# Fitting an antibody to a thioredoxin-like protein

The antibody Fv in this study covers a patch of loops and a neighbouring helical stretch on a thioredoxin-like fold domain-containing protein from Gammaproteobacteria. All structures and binding changes here are computed, with none measured in the lab.

Target: MQVQLLVTHTDFCIHNLERELDNVGIQYQIDYIEDNPKQVNAYHIRHSPNIFIQGKLIFRYQPSPAELKILLEKESLYQG

Starting design: VH: EVQLVESGGGLVQPGGSLRLSCAASGFTISDAWIHWVRQAPGKGLEWVAEFMIGLDIKYYADSVKGRFTISADTSKNTAYLQMNSLRAEDTAVYYCARTTDFSSSSDGSSRFDYWGQGTLVTVSS VL: DIQMTQSPSSLSASVGDRVTITCRASQSIGHHVAWYQQKPGKAPKLLIYSGSNLQSGVPSRFSGSRSGTDFTLTISSLQPEDFATYYCQQDLSYPITFGQGTKVEIK

This is the structural model for those sequences.
């Protein structure tokens, strides 16, 4: 499962999202909005964080633990 | 002190053109996002356009796409809205507004924290 | 497009009253709601951003809250300078959209 976090350099709240993903053993990569203007324009990004799964934008905001859990359960069905 | 001052409004016939200016002071516009928001007489607020100047990215409401162009001259610290093919439904007070750079926010969010006084555009035959 | 359905469209209240204005988003937007005050002939003024954060210089009698896709602006004790029109706004996705406004009038 390919997970990309697209964030601004100064998003101090991202540590909580990273912790949640680490706790469930999900590998992710971090890319920065400031360095990715093509992706920002293509997906109409205007906030941080943004979560892409398998190249698809899933969240434009910090998901709740419940939202993240539901999403990860659905994505495991597609991989299983 | 952050300030935005709009100018360039006036009376124009349908199909005509106008260019609005938004002169900024107290901050550098390339460090911010500039928006145009309009309000028809007696109506609510309608977002029109946004320019992420530092990223050179522009967005438009569907009602104005292809007719309006947002731009900036950073040497004058001024943003512009070029309005072509004007229609009666474009009649409104036009505000420019600043979005704080979300990169300075601990929650990665932005907001329209400063607005100009507005400039009236009337499209009438 | 995300619709912001604001209610009521108007209300009458007295100085000292508690006033509550609500706004419902047509889909999930996290906490990405702002509230603005607008007086006649003036530009909107930011009151609340990110659902519940008070903008600098705004009196503490203003507060914002969220329950799911329902957002609330509360004025705990209405003052004479608070008679105005109030707008909610989502800024999560394009097009950026506002509620239709709530006019708060003196009773």
């Amino acid at each position: 499962m390919q997970v990309q976090l697209l964030v601004t350099h100064t998003d101090f709240c991202i540590h909580n999202l990273e912790r949640e993903l680490d706790n469930v053993g999900i590998q992710y990569q971090i890319d920065y909005i400031e360095d990715n203007p093509k992706q920002v324009n293509a997906y109409h990004i205007r906030h941080s964080p943004n979560i892409f799964i398998q190249g698809k934008l899933i969240f434009r905001y910090q998901p709740s633990p419940a939202e993240l859990k539901i999403l990860l359960e659905k994505e495991s069905l597609y991989q299983g | 002190e952050v300030q935005l001052v709009e100018s360039g409004g006036g009376l124009v016939q349908p199909g005509g053109s106008l260019r609005l200016s938004c002169a900024a002071s107290g901050f550098t516009i390339s460090d911010a996002w500039i928006h145009w928001v309009r309000q028809a007489p007696g109506k609510g607020l309608e977002w029109v356009a946004e320019f992420m100047i530092g990223l050179d990215i522009k967005y438009y409401a569907d009602s104005v796409k292809g007719r309006f162009t947002i731009s900036a001259d950073t040497s004058k610290n001024t943003a512009y809205l070029q309005m072509n093919s004007l229609r009666a439904e474009d009649t409104a007070v036009y505000y420019c507004a600043r979005t704080t750079d979300f990169s300075s926010s601990s929650d990665g969010s932005s907001r329209f924290d400063y607005w100009g006084q507005g400039t009236l555009v009337t499209v009438s035959s | 497009d995300i619709q912001m359905t604001q209610s009521p469209s108007s209300l009458s209240a007295s100085v000292g009253d508690r006033v509550t204005i609500t706004c419902r988003a047509s889909q999930s937007i996290g906490h990405h709601v702002a509230w603005y005050q607008q007086k006649p002939g003036k530009a909107p003024k930011l009151l609340i951003y990110s659902g519940s954060n008070l903008q600098s210089g705004v009196p503490s009698r203003f507060s914002g809250s969220r329950s799911g896709t329902d957002f609330t602006l509360t004025i705990s004790s209405l003052q004479p300078e608070d008679f105005a029109t109030y707008y909610c706004q989502q800024d999560l996705s394009y097009p950026i959209t506002f509620g239709q406004g709530t006019k708060v009038e003196i009773k």

Numbering runs sequentially along each chain. Antibody residues carry VH or VL, and the rest belong to the target. Each variant is compared with the baseline, the best design so far.

## 1. VH 110 and VL 30

Asparagine replaces VH Ser110, which grazes target Arg46 and His47, and leucine replaces VL Gly30, which grazes Tyr61. Do variant and baseline bind about equally?

Result: No, predicted binding is far worse. No reliable pose emerges, leaving the cause unclear.

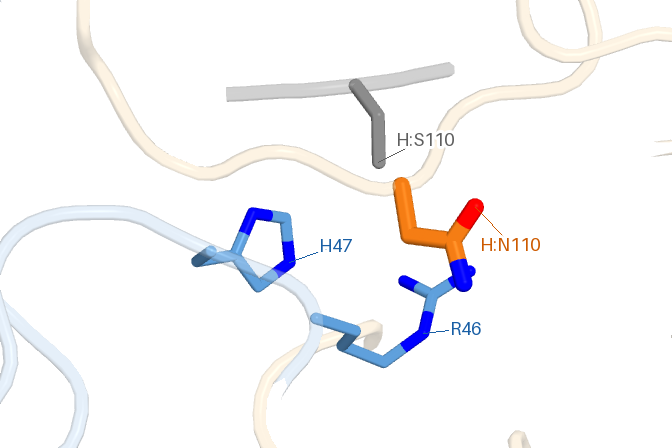
Asparagine at VH 110 near Arg46 and His47, with the old side chain gray, the new orange and target residues blue. The close-ups each come from a single predicted structure, whose polar contacts are dashed; the text counts only contacts that most of the models share.

## 2. VH 57, 102 and 110

Valines replace VH Ile57, which lies against target Pro37, Val40 and Asn41, and VH Phe102, against Thr8, Ile33 and Arg46. Asparagine again replaces VH Ser110. Is the binder improved?

Result: It appears not; predicted binding drops sharply. The pose is uncertain, but two smaller side chains may leave gaps.

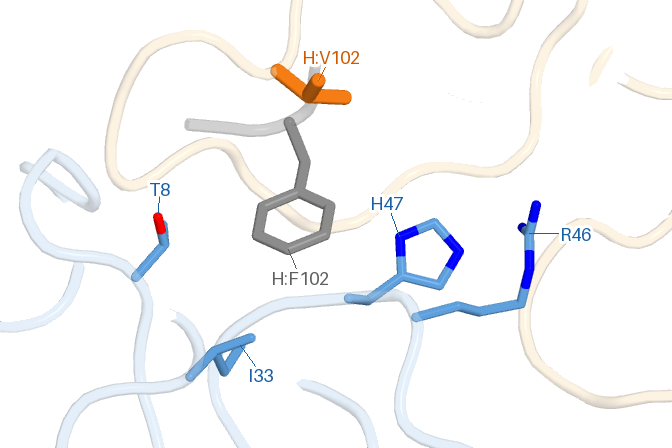
Valine at VH 102 near Thr8, Ile33 and Arg46.

## 3. VH 110 and VL 94

Asparagine at VH 110 accompanies methionine in place of VL Tyr94, which touches target His44 and hydrogen-bonds to Arg46. Does the variant gain or lose affinity?

Result: It loses predicted affinity. No dependable pose shows why, though methionine lacks tyrosine's ring and hydroxyl.

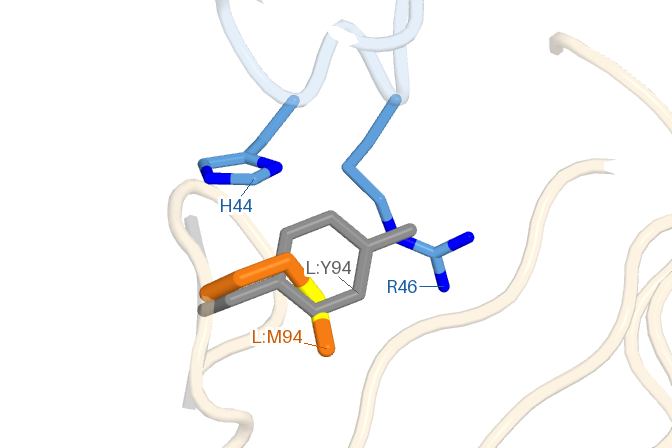
Methionine at VL 94 near His44 and Arg46.

## 4. VH 102, 108 and 110

Asparagines replace VH Phe102 and VH Ser110. Histidine replaces VH Gly108, whose backbone bonds to that of target Ser48. True or false: this favors binding?

Result: False; predicted binding weakens, with no settled pose. Asparagine may suit Ile33 poorly, but all variants so far share VH Asn110, so blame cannot be divided.

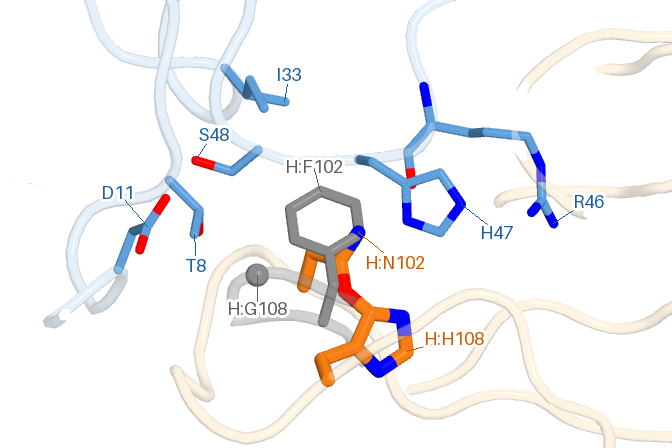
Asparagine at VH 102 and histidine at VH 108 near Ile33, Arg46 and Ser48.

## 5. VH 50 and 55

Histidine replaces VH Glu50, a salt-bridge partner of target Arg46. Isoleucine replaces VH Leu55, which brushes Glu34 and Val40. Do we lose affinity?

Result: Yes, predicted affinity falls steeply. The pose is unresolved, but losing the negative charge beside arginine is a plausible cause.

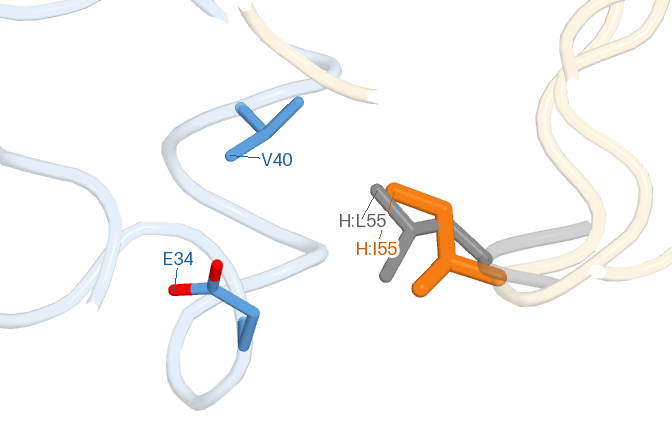
Isoleucine at VH 55 near Glu34 and Val40.

## 6. VH 50 and 59

Aspartate replaces VH Glu50. Tryptophan replaces VH Tyr59, which bonds to target Val40's backbone and rests on His44. Would this raise or lower binding?

Result: Lower it, the prediction says, without a trustworthy pose. Aspartate keeps the charge but may fall short of Arg46, and tryptophan lacks the hydroxyl.

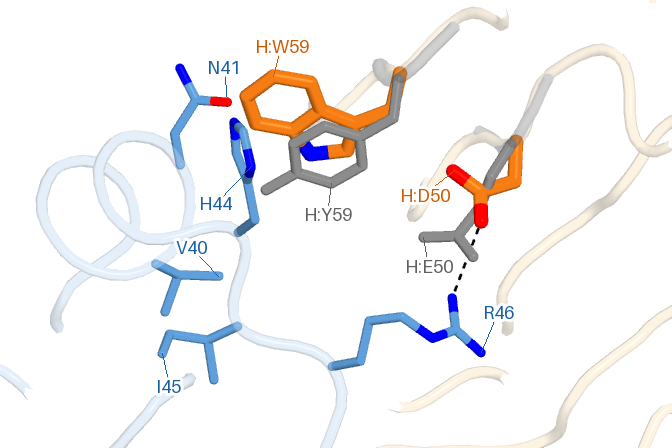
Tryptophan at VH 59 and aspartate at VH 50 near Val40, His44 and Arg46.

## 7. VL 29, 92 and 96

Leucine replaces VL Ile29, which skims target Tyr61. Alanine replaces VL Leu92, against Arg60 and Tyr61, and methionine replaces VL Ile96, against Arg46. Is binding about the same?

Result: No, it is predicted to be worse. The placement is uncertain, though alanine may offer too little packing surface.

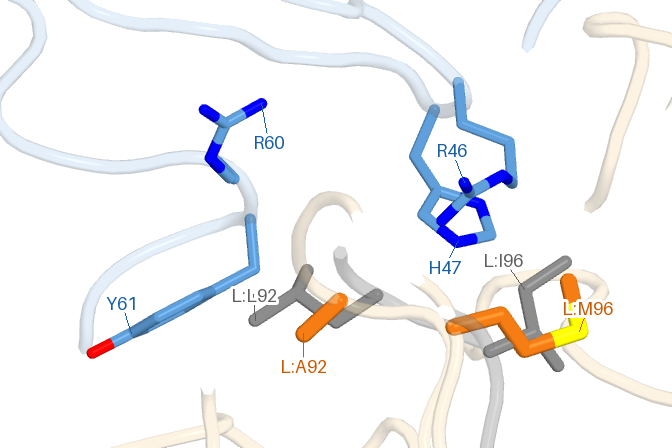
Alanine at VL 92 and methionine at VL 96 near Arg46, Arg60 and Tyr61.

## 8. VH 102 and VL 94

Leucine replaces VH Phe102 and aspartate replaces VL Tyr94, both neighbours of target Arg46. Does this improve the binder?

Result: Apparently not; modelled binding worsens and no clear pose forms. Added negative charge may not make up for two lost rings.

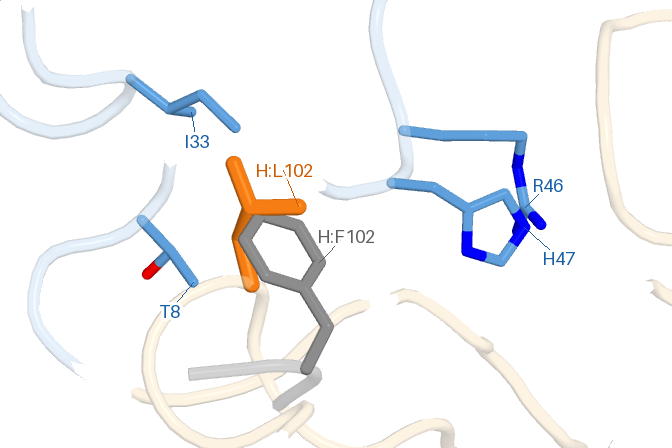
Leucine at VH 102 near Thr8, Ile33 and Arg46.

## 9. VH 108 and VL 92

Aspartate replaces VH Gly108, beside target Ser48, and glutamate replaces VL Leu92, beside Arg60 and Tyr61. Is affinity gained or lost?

Result: Predicted affinity is lost, and the pose is doubtful. Glutamate might pair with Arg60, but leucine's nonpolar packing or glycine's flexibility may matter more.

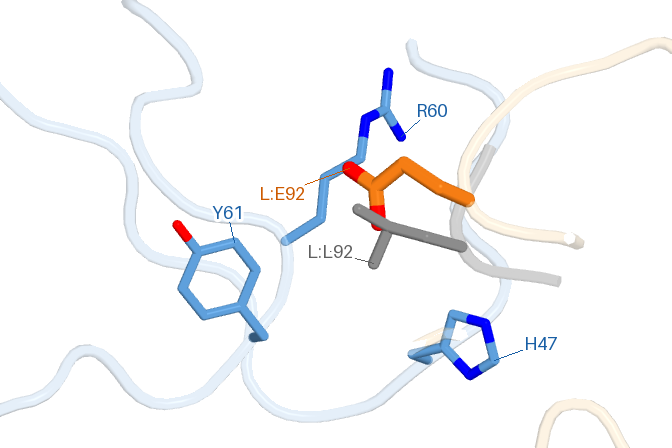
Glutamate at VL 92 near Arg60 and Tyr61.

## 10. VH 106, VL 30 and VL 32

Glycine replaces VH Ser106, which brushes target Asp11, Phe12 and Cys13. Tyrosine replaces VL Gly30, near Tyr61, and phenylalanine replaces VL His32, against His47. True or false: this favors binding?

Result: True, as predicted, and this variant becomes the baseline. Both new rings press on Tyr61, and VL Phe32 retains His47, while VH Gly106 makes little contact. Elsewhere, VH Tyr59 switches its hydrogen bond from Val40 to Asn41. Fuller coverage of Tyr61 probably helps, though no mutation is tested alone.

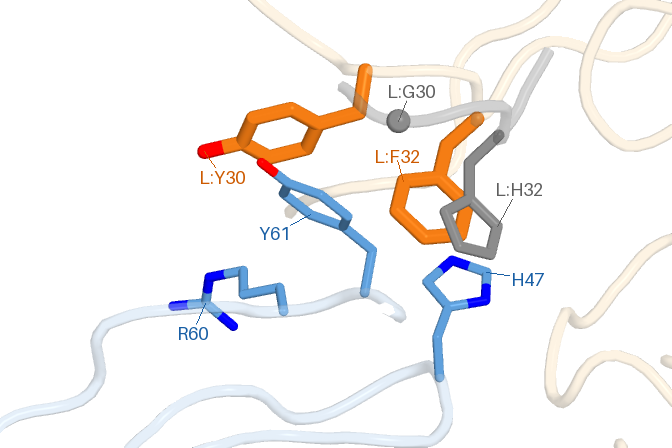
Phenylalanine at VL 32 and tyrosine at VL 30 near His47 and Tyr61.

## 11. VH 57 and VL 32

Proline replaces VH Ile57, on the target helix, and methionine replaces VL Phe32, against His47 and Tyr61. Does affinity fall?

Result: Yes, predicted affinity plunges, with no credible pose. Proline restricts the backbone and may distort the loop facing the helix.

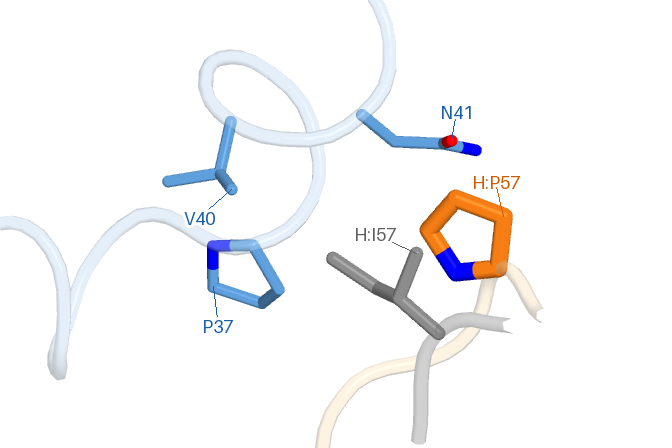
Proline at VH 57 near Pro37, Val40 and Asn41.

## 12. VH 102, VL 32 and VL 91

Tyrosine replaces VH Phe102, which now also touches target His47, and leucine replaces VL Phe32. Serine replaces VL Asp91, which makes backbone hydrogen bonds with Arg46 and His47. Should binding rise or fall?

Result: It is expected to fall. All three positions keep their partners and tyrosine adds Ile45, but VH Ser110 loses a backbone bond to His47. That loss, or removing an acid near Arg46, may contribute.

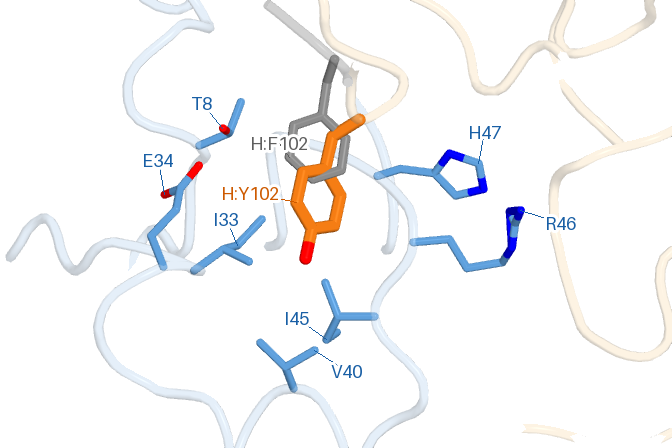
Tyrosine at VH 102 near Ile33, Ile45 and Arg46.

## 13. VL 32 and 93

Methionine replaces VL Phe32, and glutamine replaces VL Ser93, which just reaches target Arg46. Do variant and baseline bind about equally?

Result: No, modelled binding is worse. Methionine still meets His47 and Tyr61, glutamine only brushes Arg46 and Arg60, and VH Ser110 again loses its bond. A flat ring may fit VL 32 better than a flexible chain.

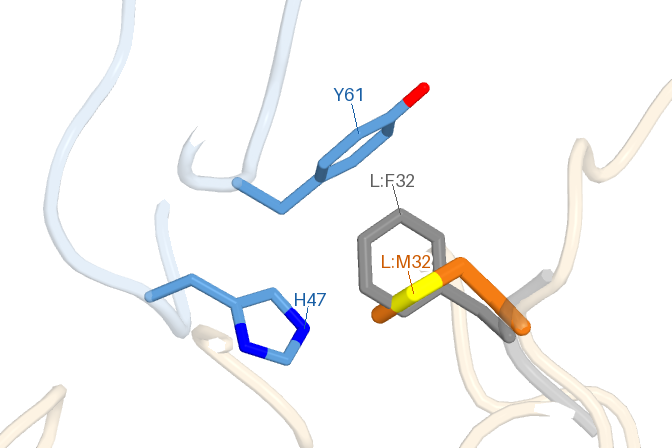
Methionine at VL 32 near His47 and Tyr61.

## 14. VH 107 and 110

Glycine replaces VH Asp107, which skims target Ser48. Histidine replaces VH Ser110, whose backbone bonds to His47. Is the binder improved?

Result: It appears so; predicted binding rises greatly, making this the baseline. Histidine lies against His47 and hydrogen-bonds to Arg46's backbone, while glycine makes no lasting contact. VH Asp101 gains a bond to Thr10, and VH Phe102 a backbone bond to Ser48. Histidine's polar ring may anchor a loop that glycine lets resettle, but their effects are not separated.

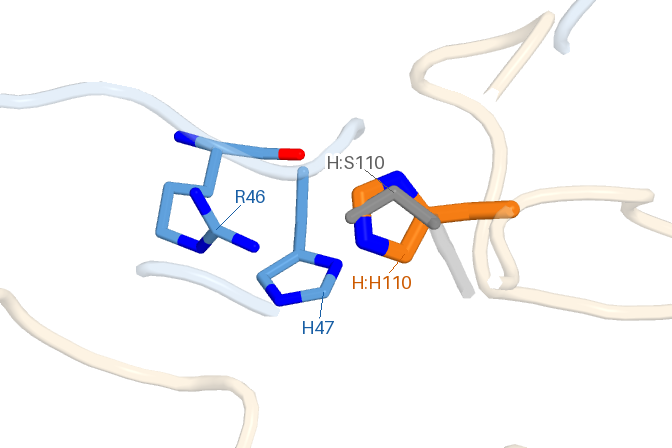
Histidine at VH 110 near Arg46 and His47.

## 15. VH 57, 103 and 110

Valines replace VH Ile57, on the helix, and VH His110, beside target Arg46 and His47. Isoleucine replaces VH Ser103, which grazes Thr8, Thr10, Asp11 and Ser48. Is affinity gained or lost?

Result: Much predicted affinity is lost. VH Val57 keeps its partners, but VH Val110 has no steady contact. VH Ile103 forms a backbone bond to Ser48 as VH Phe102 loses its own, suggesting a shifted loop. VH Tyr59's bonds to Asn41 also disappear.

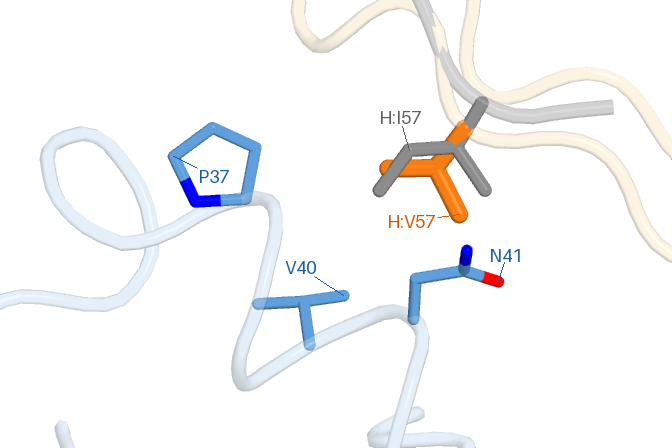
Valine at VH 57 near Pro37, Val40 and Asn41.

## 16. VH 103 and 110

Isoleucine replaces VH Ser103 and valine replaces VH His110, with VH Ile57 retained. True or false: this favors binding?

Result: False; predicted binding is far weaker, with no convincing pose. A large loss therefore does not require the mutation at VH 57.

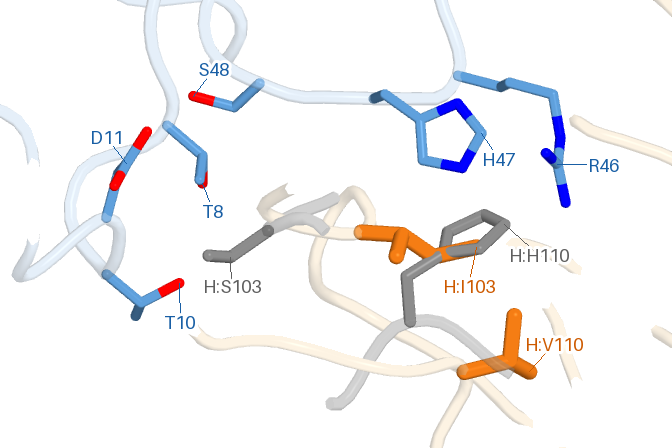
Isoleucine at VH 103 and valine at VH 110 near Thr10, Arg46, His47 and Ser48.

## 17. VH 57 and 103

Valine replaces VH Ile57 and isoleucine replaces VH Ser103, with VH His110 retained. Do we lose affinity?

Result: Yes, predicted affinity falls heavily. VH Val57 no longer reaches target Pro37, while VH Ile103 touches His47 and again takes over the Ser48 backbone bond. Shared by three large losses, this bulky isoleucine is the likeliest culprit, though it is never tested alone.

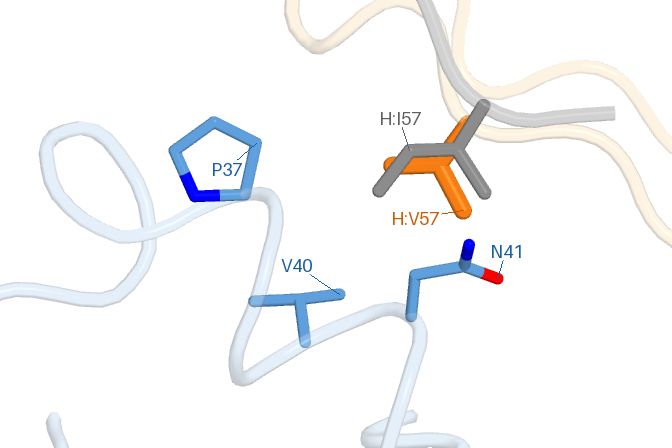
Valine at VH 57 near Pro37, Val40 and Asn41.

## What this target wants

The best design is variant 14, with a confidently modelled interface and far better predicted binding than the start. It carries VH Gly106, VH Gly107, VH His110, VL Tyr30 and VL Phe32.

Final design: VH: EVQLVESGGGLVQPGGSLRLSCAASGFTISDAWIHWVRQAPGKGLEWVAEFMIGLDIKYYADSVKGRFTISADTSKNTAYLQMNSLRAEDTAVYYCARTTDFSSSGGGSHRFDYWGQGTLVTVSS VL: DIQMTQSPSSLSASVGDRVTITCRASQSIYHFVAWYQQKPGKAPKLLIYSGSNLQSGVPSRFSGSRSGTDFTLTISSLQPEDFATYYCQQDLSYPITFGQGTKVEIK

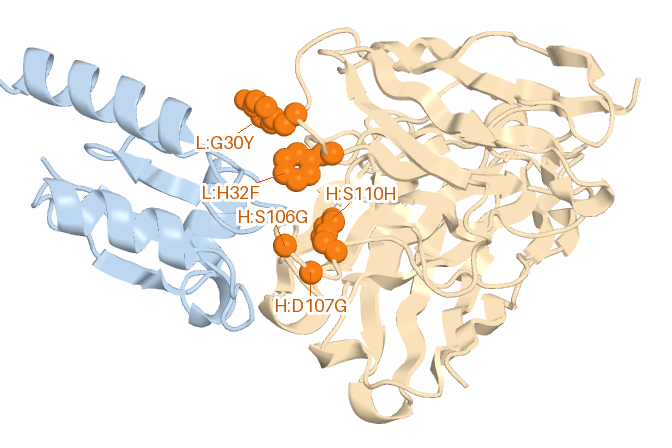
The final complex, with the target pale blue, the binder pale orange and mutated side chains as orange spheres.

The predictions favor enclosing target Arg46 with acids at VH Glu50 and VL Asp91, rings at VH Trp33, VH Phe102 and VL Tyr94, and nonpolar VL Ile96. Target His47 and Tyr61 appear to suit rings too: VH His110 adds packing and a hydrogen bond, while VL Tyr30 and VL Phe32 cover Tyr61. On the helix, the predictions favor nonpolar VH Leu55 and VH Ile57, with VH Tyr59 bonding to Asn41.

They also favor small residues from VH 103 to 108, where the loop meets target Asp11 and Ser48. With the caveat that every variant combines mutations, they argue against bulk at VH 103, proline at VH 57, asparagine or valine at VH 110, and removing the acids or rings around Arg46.